The target was a bacterial protein containing a MarR-type helix-turn-helix domain. Its binding site was largely helical, mixing nonpolar patches with arginines and glutamates.

Target sequence: MGWGAVLRGHLDTQLRNIGLTTPQYSVLAGLEFSAGLSSAELARRAFVTPQTMQSIIATLERDGLIRRTAHPVHGRVLTTELTPDGRSALRAAHEIVAEAETLTRNAVAPNDPEIIYAALLRIAEAMR

The starting design was a helical minibinder of 63 residues: MNYIKLAEEAFKGGDGPRRLLVWSYILEVIEDPSLSDEEKEKKLRNALEVAKELHEEWRIRNA

Folding the sequences together gives this model.
Amino acid sequence: MGWGAVLRGHLDTQLRNIGLTTPQYSVLAGLEFSAGLSSAELARRAFVTPQTMQSIIATLERDGLIRRTAHPVHGRVLTTELTPDGRSALRAAHEIVAEAETLTRNAVAPNDPEIIYAALLRIAEAMR
Amino acid sequence: MNYIKLAEEAFKGGDGPRRLLVWSYILEVIEDPSLSDEEKEKKLRNALEVAKELHEEWRIRNA
């Protein structure tokens, strides 16, 4: 099993314990900083197809974690924002993801994980 | 085009907890034997752009 699959599997498992998928976390975190991101932009940042993102957004809206409202000045423009429940879920998810980063850094300390990953890629490139 | 260099740059991009999402994606792309080098390059260009965006958001939040 590759390192990418192990890291993703850990995030998926821990976020599922609080009722979220990893792409759902990406949507909530993105909206925290930039309300009104388009479905296409959210999909790009979550590394999913636009079709998949439409489904993710529908689920988050149904579960009361986000809402779409008409812009008060530009009535044809919809804005997307976190609800209070969405902000609460996001806070819990931020802690899970931060702890996963801490686990990664502790496992290779005093080295940096990003430097180790880059070095392994350079070795692989040299052997092509 | 060298997707290995794109991946290296993306690994070094950004601080904060959301960079693990980018790291996991980069590793999955690199490790996926079904992707051609061209497909990997395209996906890793996107990952680098995302890493830069997340870094800027984190920088603003912690400025």

All structures and binding outcomes here were computed from modelled interfaces, not measured. Each round mutated the parent sequence, meaning the best design up to that point.

In round 1, R18->I with Y25->L was predicted to be very harmful to binding. On the binder's second helix, R18 had rested against target Y25 and A29, near target R45, while binder Y25 had met target F47. The variant could not be placed reliably on the target, so no new contacts could explain the loss, and neither mutation could be blamed alone.

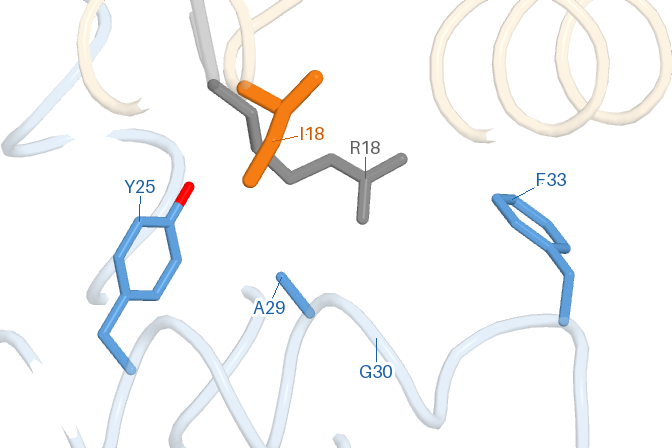
R18->I is shown with the old side chain in gray, the new one in orange, and target Y25, A29, G30 and F33 in blue. Each close-up shows one of several predicted models, with close polar atoms joined by dashes; the text counts only contacts that most of the models share.

Round 2 paired L20->G with E49->M, which did not appreciably alter the modelled association relative to the parent sequence. Binder L20 had nestled against target L7, A100 and E101, whereas glycine only grazed L7 and L11. On the third helix, methionine reduced a salt bridge with target R44 to a faint contact. Gains elsewhere, including a hydrogen bond from binder Y3 to target R128, may have compensated. The parent sequence stayed.

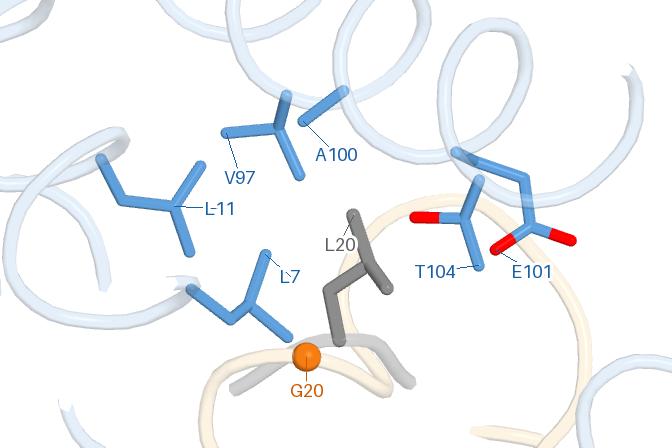
L20->G is shown with target L7, L11, V97, A100, E101 and T104.

Incorporating L21->D in round 3 left predicted affinity about the same, and it was not kept. This second-helix position exchanged packing against target Y25 for a salt bridge with target R8 and a hydrogen bond to S26. The polar bonds may only have repaid the lost packing and the cost of stripping water from a charge.

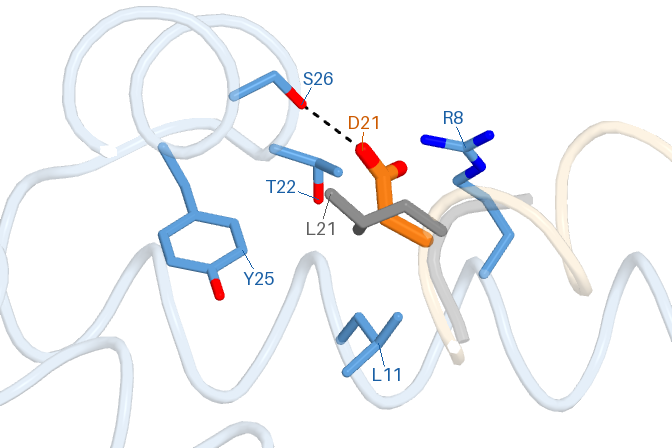
L21->D is shown with target R8, Y25 and S26.

Carrying N46->W and V50->Q in round 4, the binder was impaired in predicted binding, and both third-helix mutations were dropped. Tryptophan preserved a hydrogen bond to the backbone of target R44 and also reached F47, while glutamine stayed on target F47 but moved from R45 to R44. Binder E53 lost its salt bridge to target R44, suggesting that the larger side chains disturbed their neighbors.

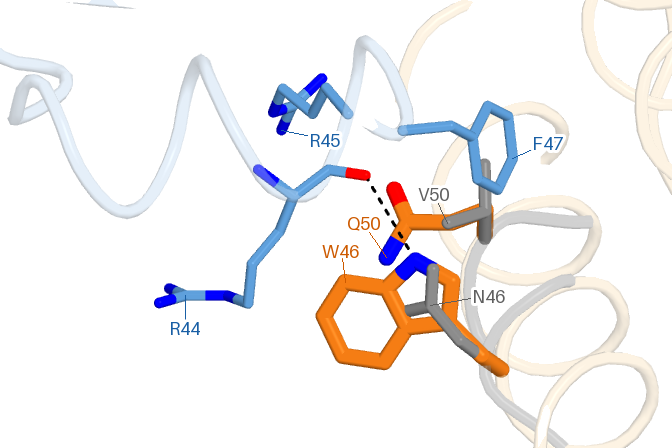
N46->W and V50->Q are shown with target R44, R45 and F47.

In round 5, A7->V with E31->V left the computed hold on the target looser, so the parent sequence stood. On the first helix, valine made fuller contact with target L121 than alanine had, but binder F11 lost that same partner. On the second, V31 gave up the glutamate's contact with target G2. Either mutation could have been responsible.

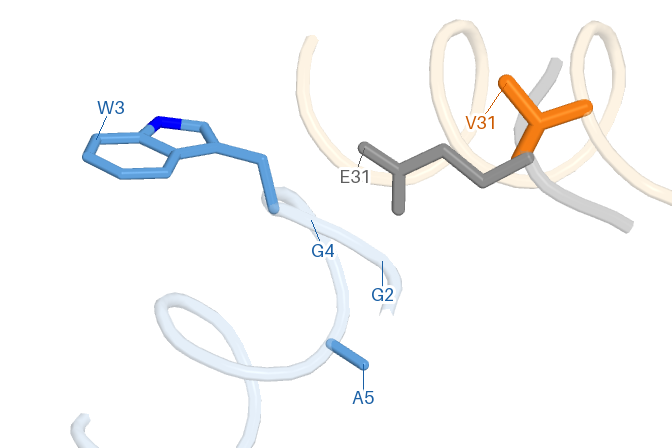
E31->V is shown with target G2, W3, G4 and A5.

The L21->Y variant of round 6 was predicted to perform on par with the parent sequence and was set aside. In place of leucine's contact with target Y25, tyrosine reached target T22, S26, A46 and F47 and hydrogen-bonded to the A46 backbone. Binder N46 lost its hydrogen bond to target R44, so gains and losses may have cancelled.

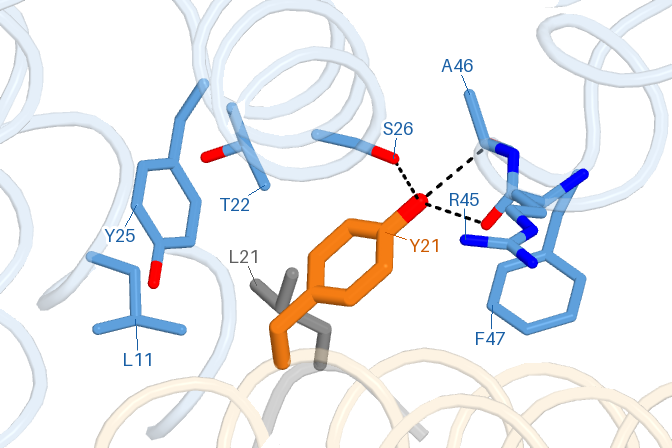
L21->Y is shown with target T22, Y25, S26, A46 and F47.

For predicted binding, E8->L in round 7 was essentially inconsequential, and glutamate remained. On the first helix, leucine kept the packing against target A118 and R122 and added L121, but forfeited the salt bridge to R122. Nonpolar contact apparently could stand in for charge pairing here.

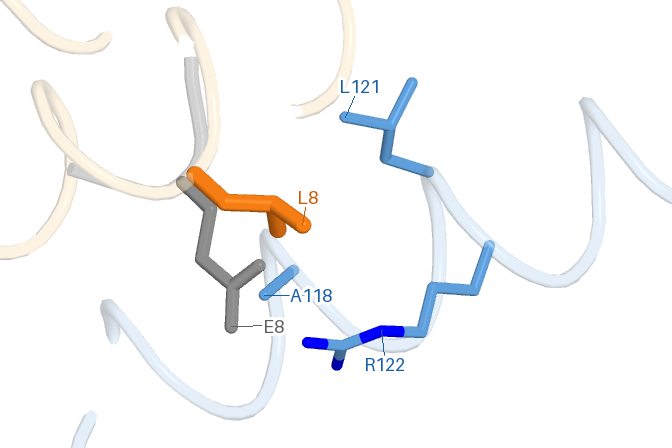
E8->L is shown with target A118, L121 and R122.

In round 8, R18->E strengthened the modelled association with the target. Arginine had put a positive charge beside target R45. Glutamate formed a salt bridge with it instead, keeping contact with target A29 though not Y25. Turning repulsion into attraction was the likely reason for the gain, and this variant became the parent sequence.

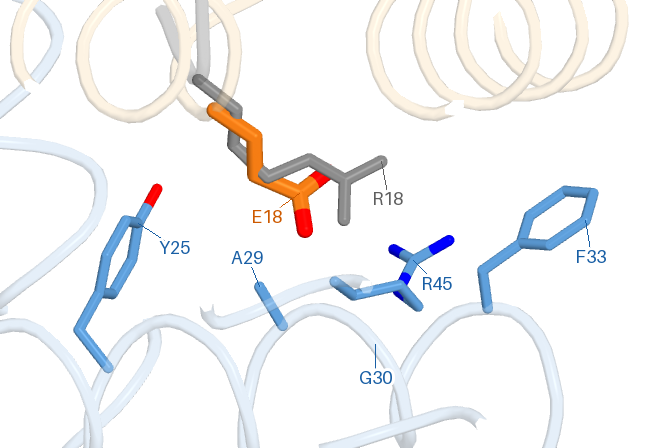
R18->E is shown with target Y25, A29 and R45.

Incorporating F11->W in round 9 reduced predicted affinity, and it was rejected. The first-helix phenylalanine had lain against target W3, E114 and Y117, and tryptophan no longer reached W3. The salt bridge from binder E18 to target R45 and the hydrogen bond from binder E31 to target Y117 also disappeared, suggesting that the larger ring changed how the binder sat.

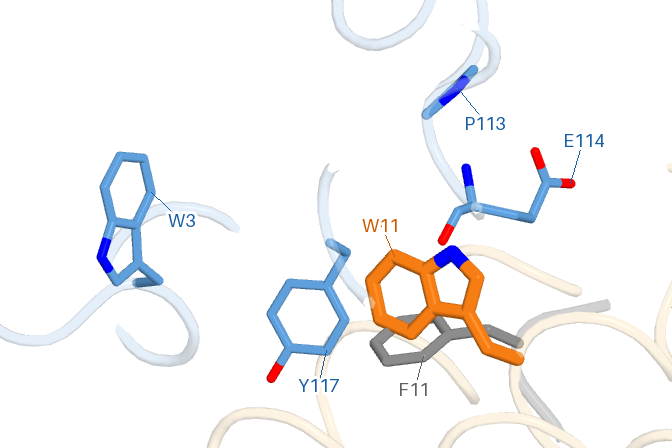
F11->W is shown with target W3, P113, E114 and Y117.

Carrying S24->L and P33->D in round 10, the binder was improved in predicted binding, and both mutations entered the parent sequence. On the second helix, serine had met target L7, while leucine covered both L7 and R8. Binder position 33, in a loop, made no lasting target contact before or after. Added nonpolar packing was a plausible cause, although an indirect contribution from the loop could not be excluded.

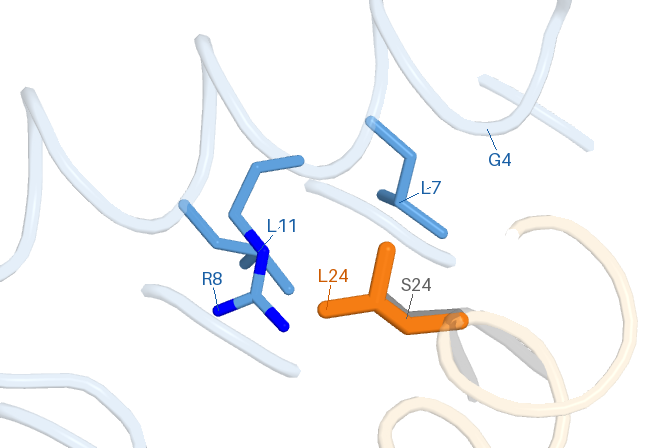
S24->L is shown with target G4, L7, R8 and L11.

In round 11, A7->M left the computed hold far looser and was discarded. Alanine had only brushed target L121, and methionine found no stable partner. Nearby, binder I4 lost target E125, and binder E8 lost target A118 and its salt bridge to R122. Bulk here may have unseated the first helix, consistent with the earlier setback involving valine.

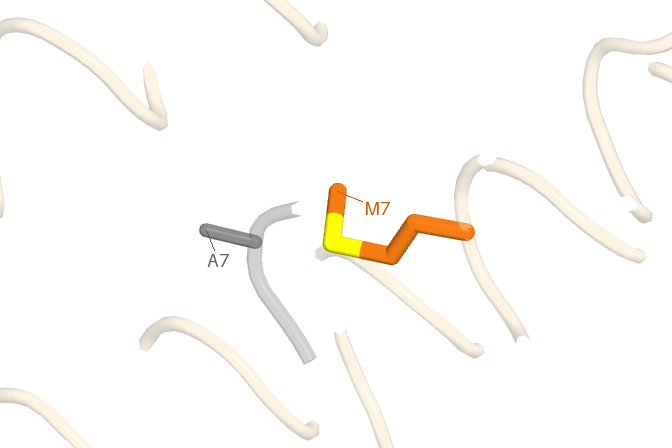
A7->M is shown with the old binder laid onto the new pose and no target residue near enough to draw.

The round 12 variant, K12->P with R19->D, was predicted to perform far worse than the parent sequence, which was retained. Binder K12 had touched target E114, and R19 had formed a salt bridge with target E101. Neither replacement maintained a target contact, and the binder shifted. Proline could have distorted the first helix, and aspartate could have been repelled by target E101, but the effects were not separated.

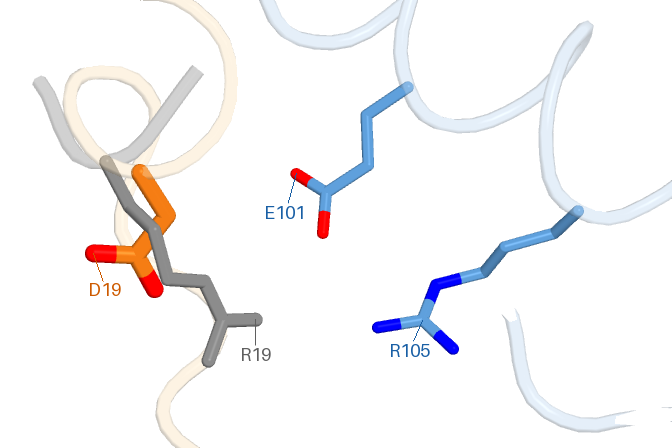
R19->D is shown with target E101 and R105.

In round 13, R19->K with N46->D was beneficial for predicted binding, and both were carried forward. On the second helix, lysine bridged to target E114 as well as E101, though it remained near the positive R105. Binder N46 had been skimming target R44 and F47, and aspartate skimmed only F47. The added salt bridge may have helped, as may a negative charge near the target's arginines, but neither mutation was tested alone.

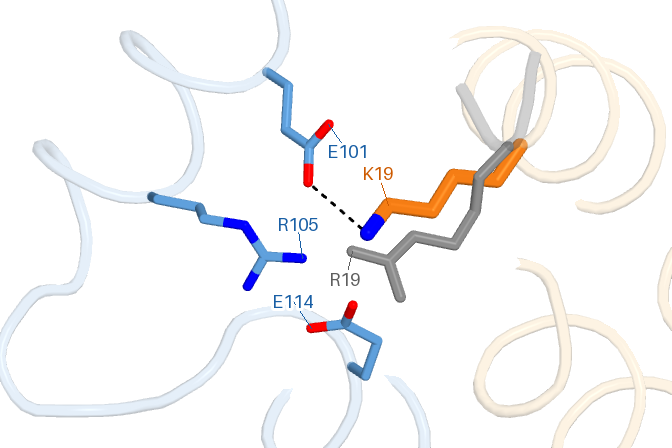
R19->K is shown with target E101, R105 and E114.

Round 14 combined W23->L and E31->G, which greatly weakened the modelled association and were not adopted. The second-helix tryptophan had spanned target W3, P113 and E114, whereas leucine met Y117 and L121. Glycine lost the glutamate's contact with target G2 and its hydrogen bonds to the backbone of target W3 and G4. Losing the broad ring, the polar anchor or both probably mattered.

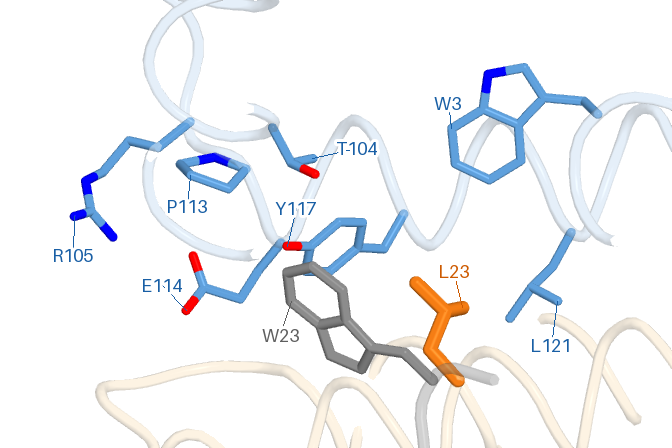
W23->L is shown with target W3, P113, E114, Y117 and L121.

Incorporating E18->F in round 15 sharply reduced predicted affinity, so glutamate stayed. Phenylalanine lay against target A29, G30 and F33 but could not form the salt bridge with R45, and binder K19 lost its bridge to target E101. Together with the isoleucine variant, this suggested that nonpolar side chains suited the position poorly, even when they found surface to cover.

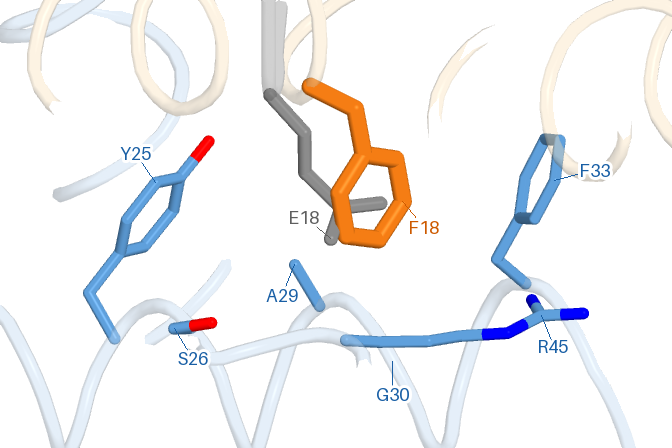
E18->F is shown with target A29, G30, F33 and R45.

Carrying the reversions K19->R and L24->S in round 16, the binder was impaired in predicted binding, and the parent sequence was kept. Arginine bridged to target E101 and E114 just as lysine had, while serine retained target L7 but lost R8. The contacts thus pointed toward the missing leucine without isolating it, and showed that reaching target E114 was not unique to lysine.

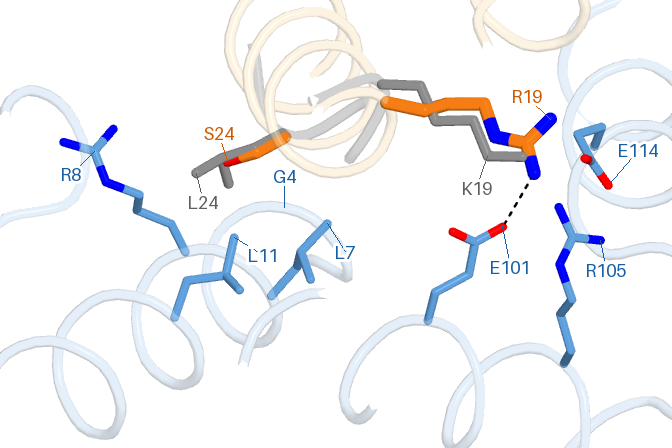
K19->R and L24->S are shown with target L7, R8, E101, R105 and E114.

In round 17, V22->L left the computed hold looser and was not retained. Both side chains touched target F47 from the second helix, so the direct contacts did not explain the result. Binder V50 lost contact with target R45, possibly reflecting crowding by the longer leucine.

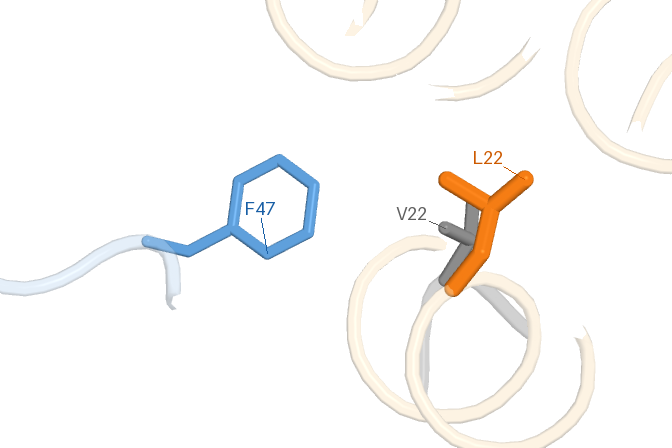
V22->L is shown with target F47.

The best design overall came from round 13 and carried R18->E, R19->K, S24->L, P33->D and N46->D. It was predicted to bind far better than the starting design, with a confidently modelled interface.

Final sequence: MNYIKLAEEAFKGGDGPEKLLVWLYILEVIEDDSLSDEEKEKKLRDALEVAKELHEEWRIRNA

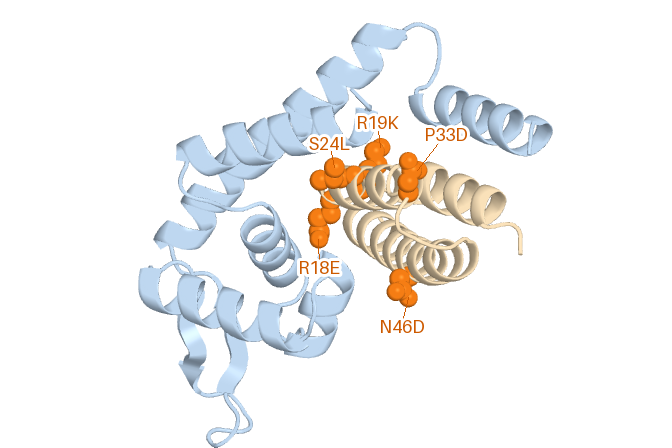
The final complex is shown with the target in pale blue, the binder in pale orange, and side chains that differ from the start as orange spheres.

Against this target, the predictions favored an interface carried by the binder's second helix, with charges matched to their surroundings. That meant glutamate at position 18 facing target R45, the one improvement isolated to a single mutation, and a positive side chain at 19 facing target E101 and E114. The favored packing used leucine at 24 against target L7 and R8, compact valine at 22 against target F47, and tryptophan at 23 and first-helix phenylalanine at 11 around target W3 and E114. Glutamate at 31 supplied hydrogen bonds to the target's backbone. Support for binder positions 19, 23, 24 and 31 came only from paired mutations.

Binder positions 8 and 21, and 20 and 49 changed together, accepted quite different chemistry without predicted gain. The predictions disfavored nonpolar residues at 18 and extra bulk at 7, 11 and 22, along with variants that enlarged 46 and 50 together, removed the glutamate at 31, or combined proline at 12 with an acid at 19.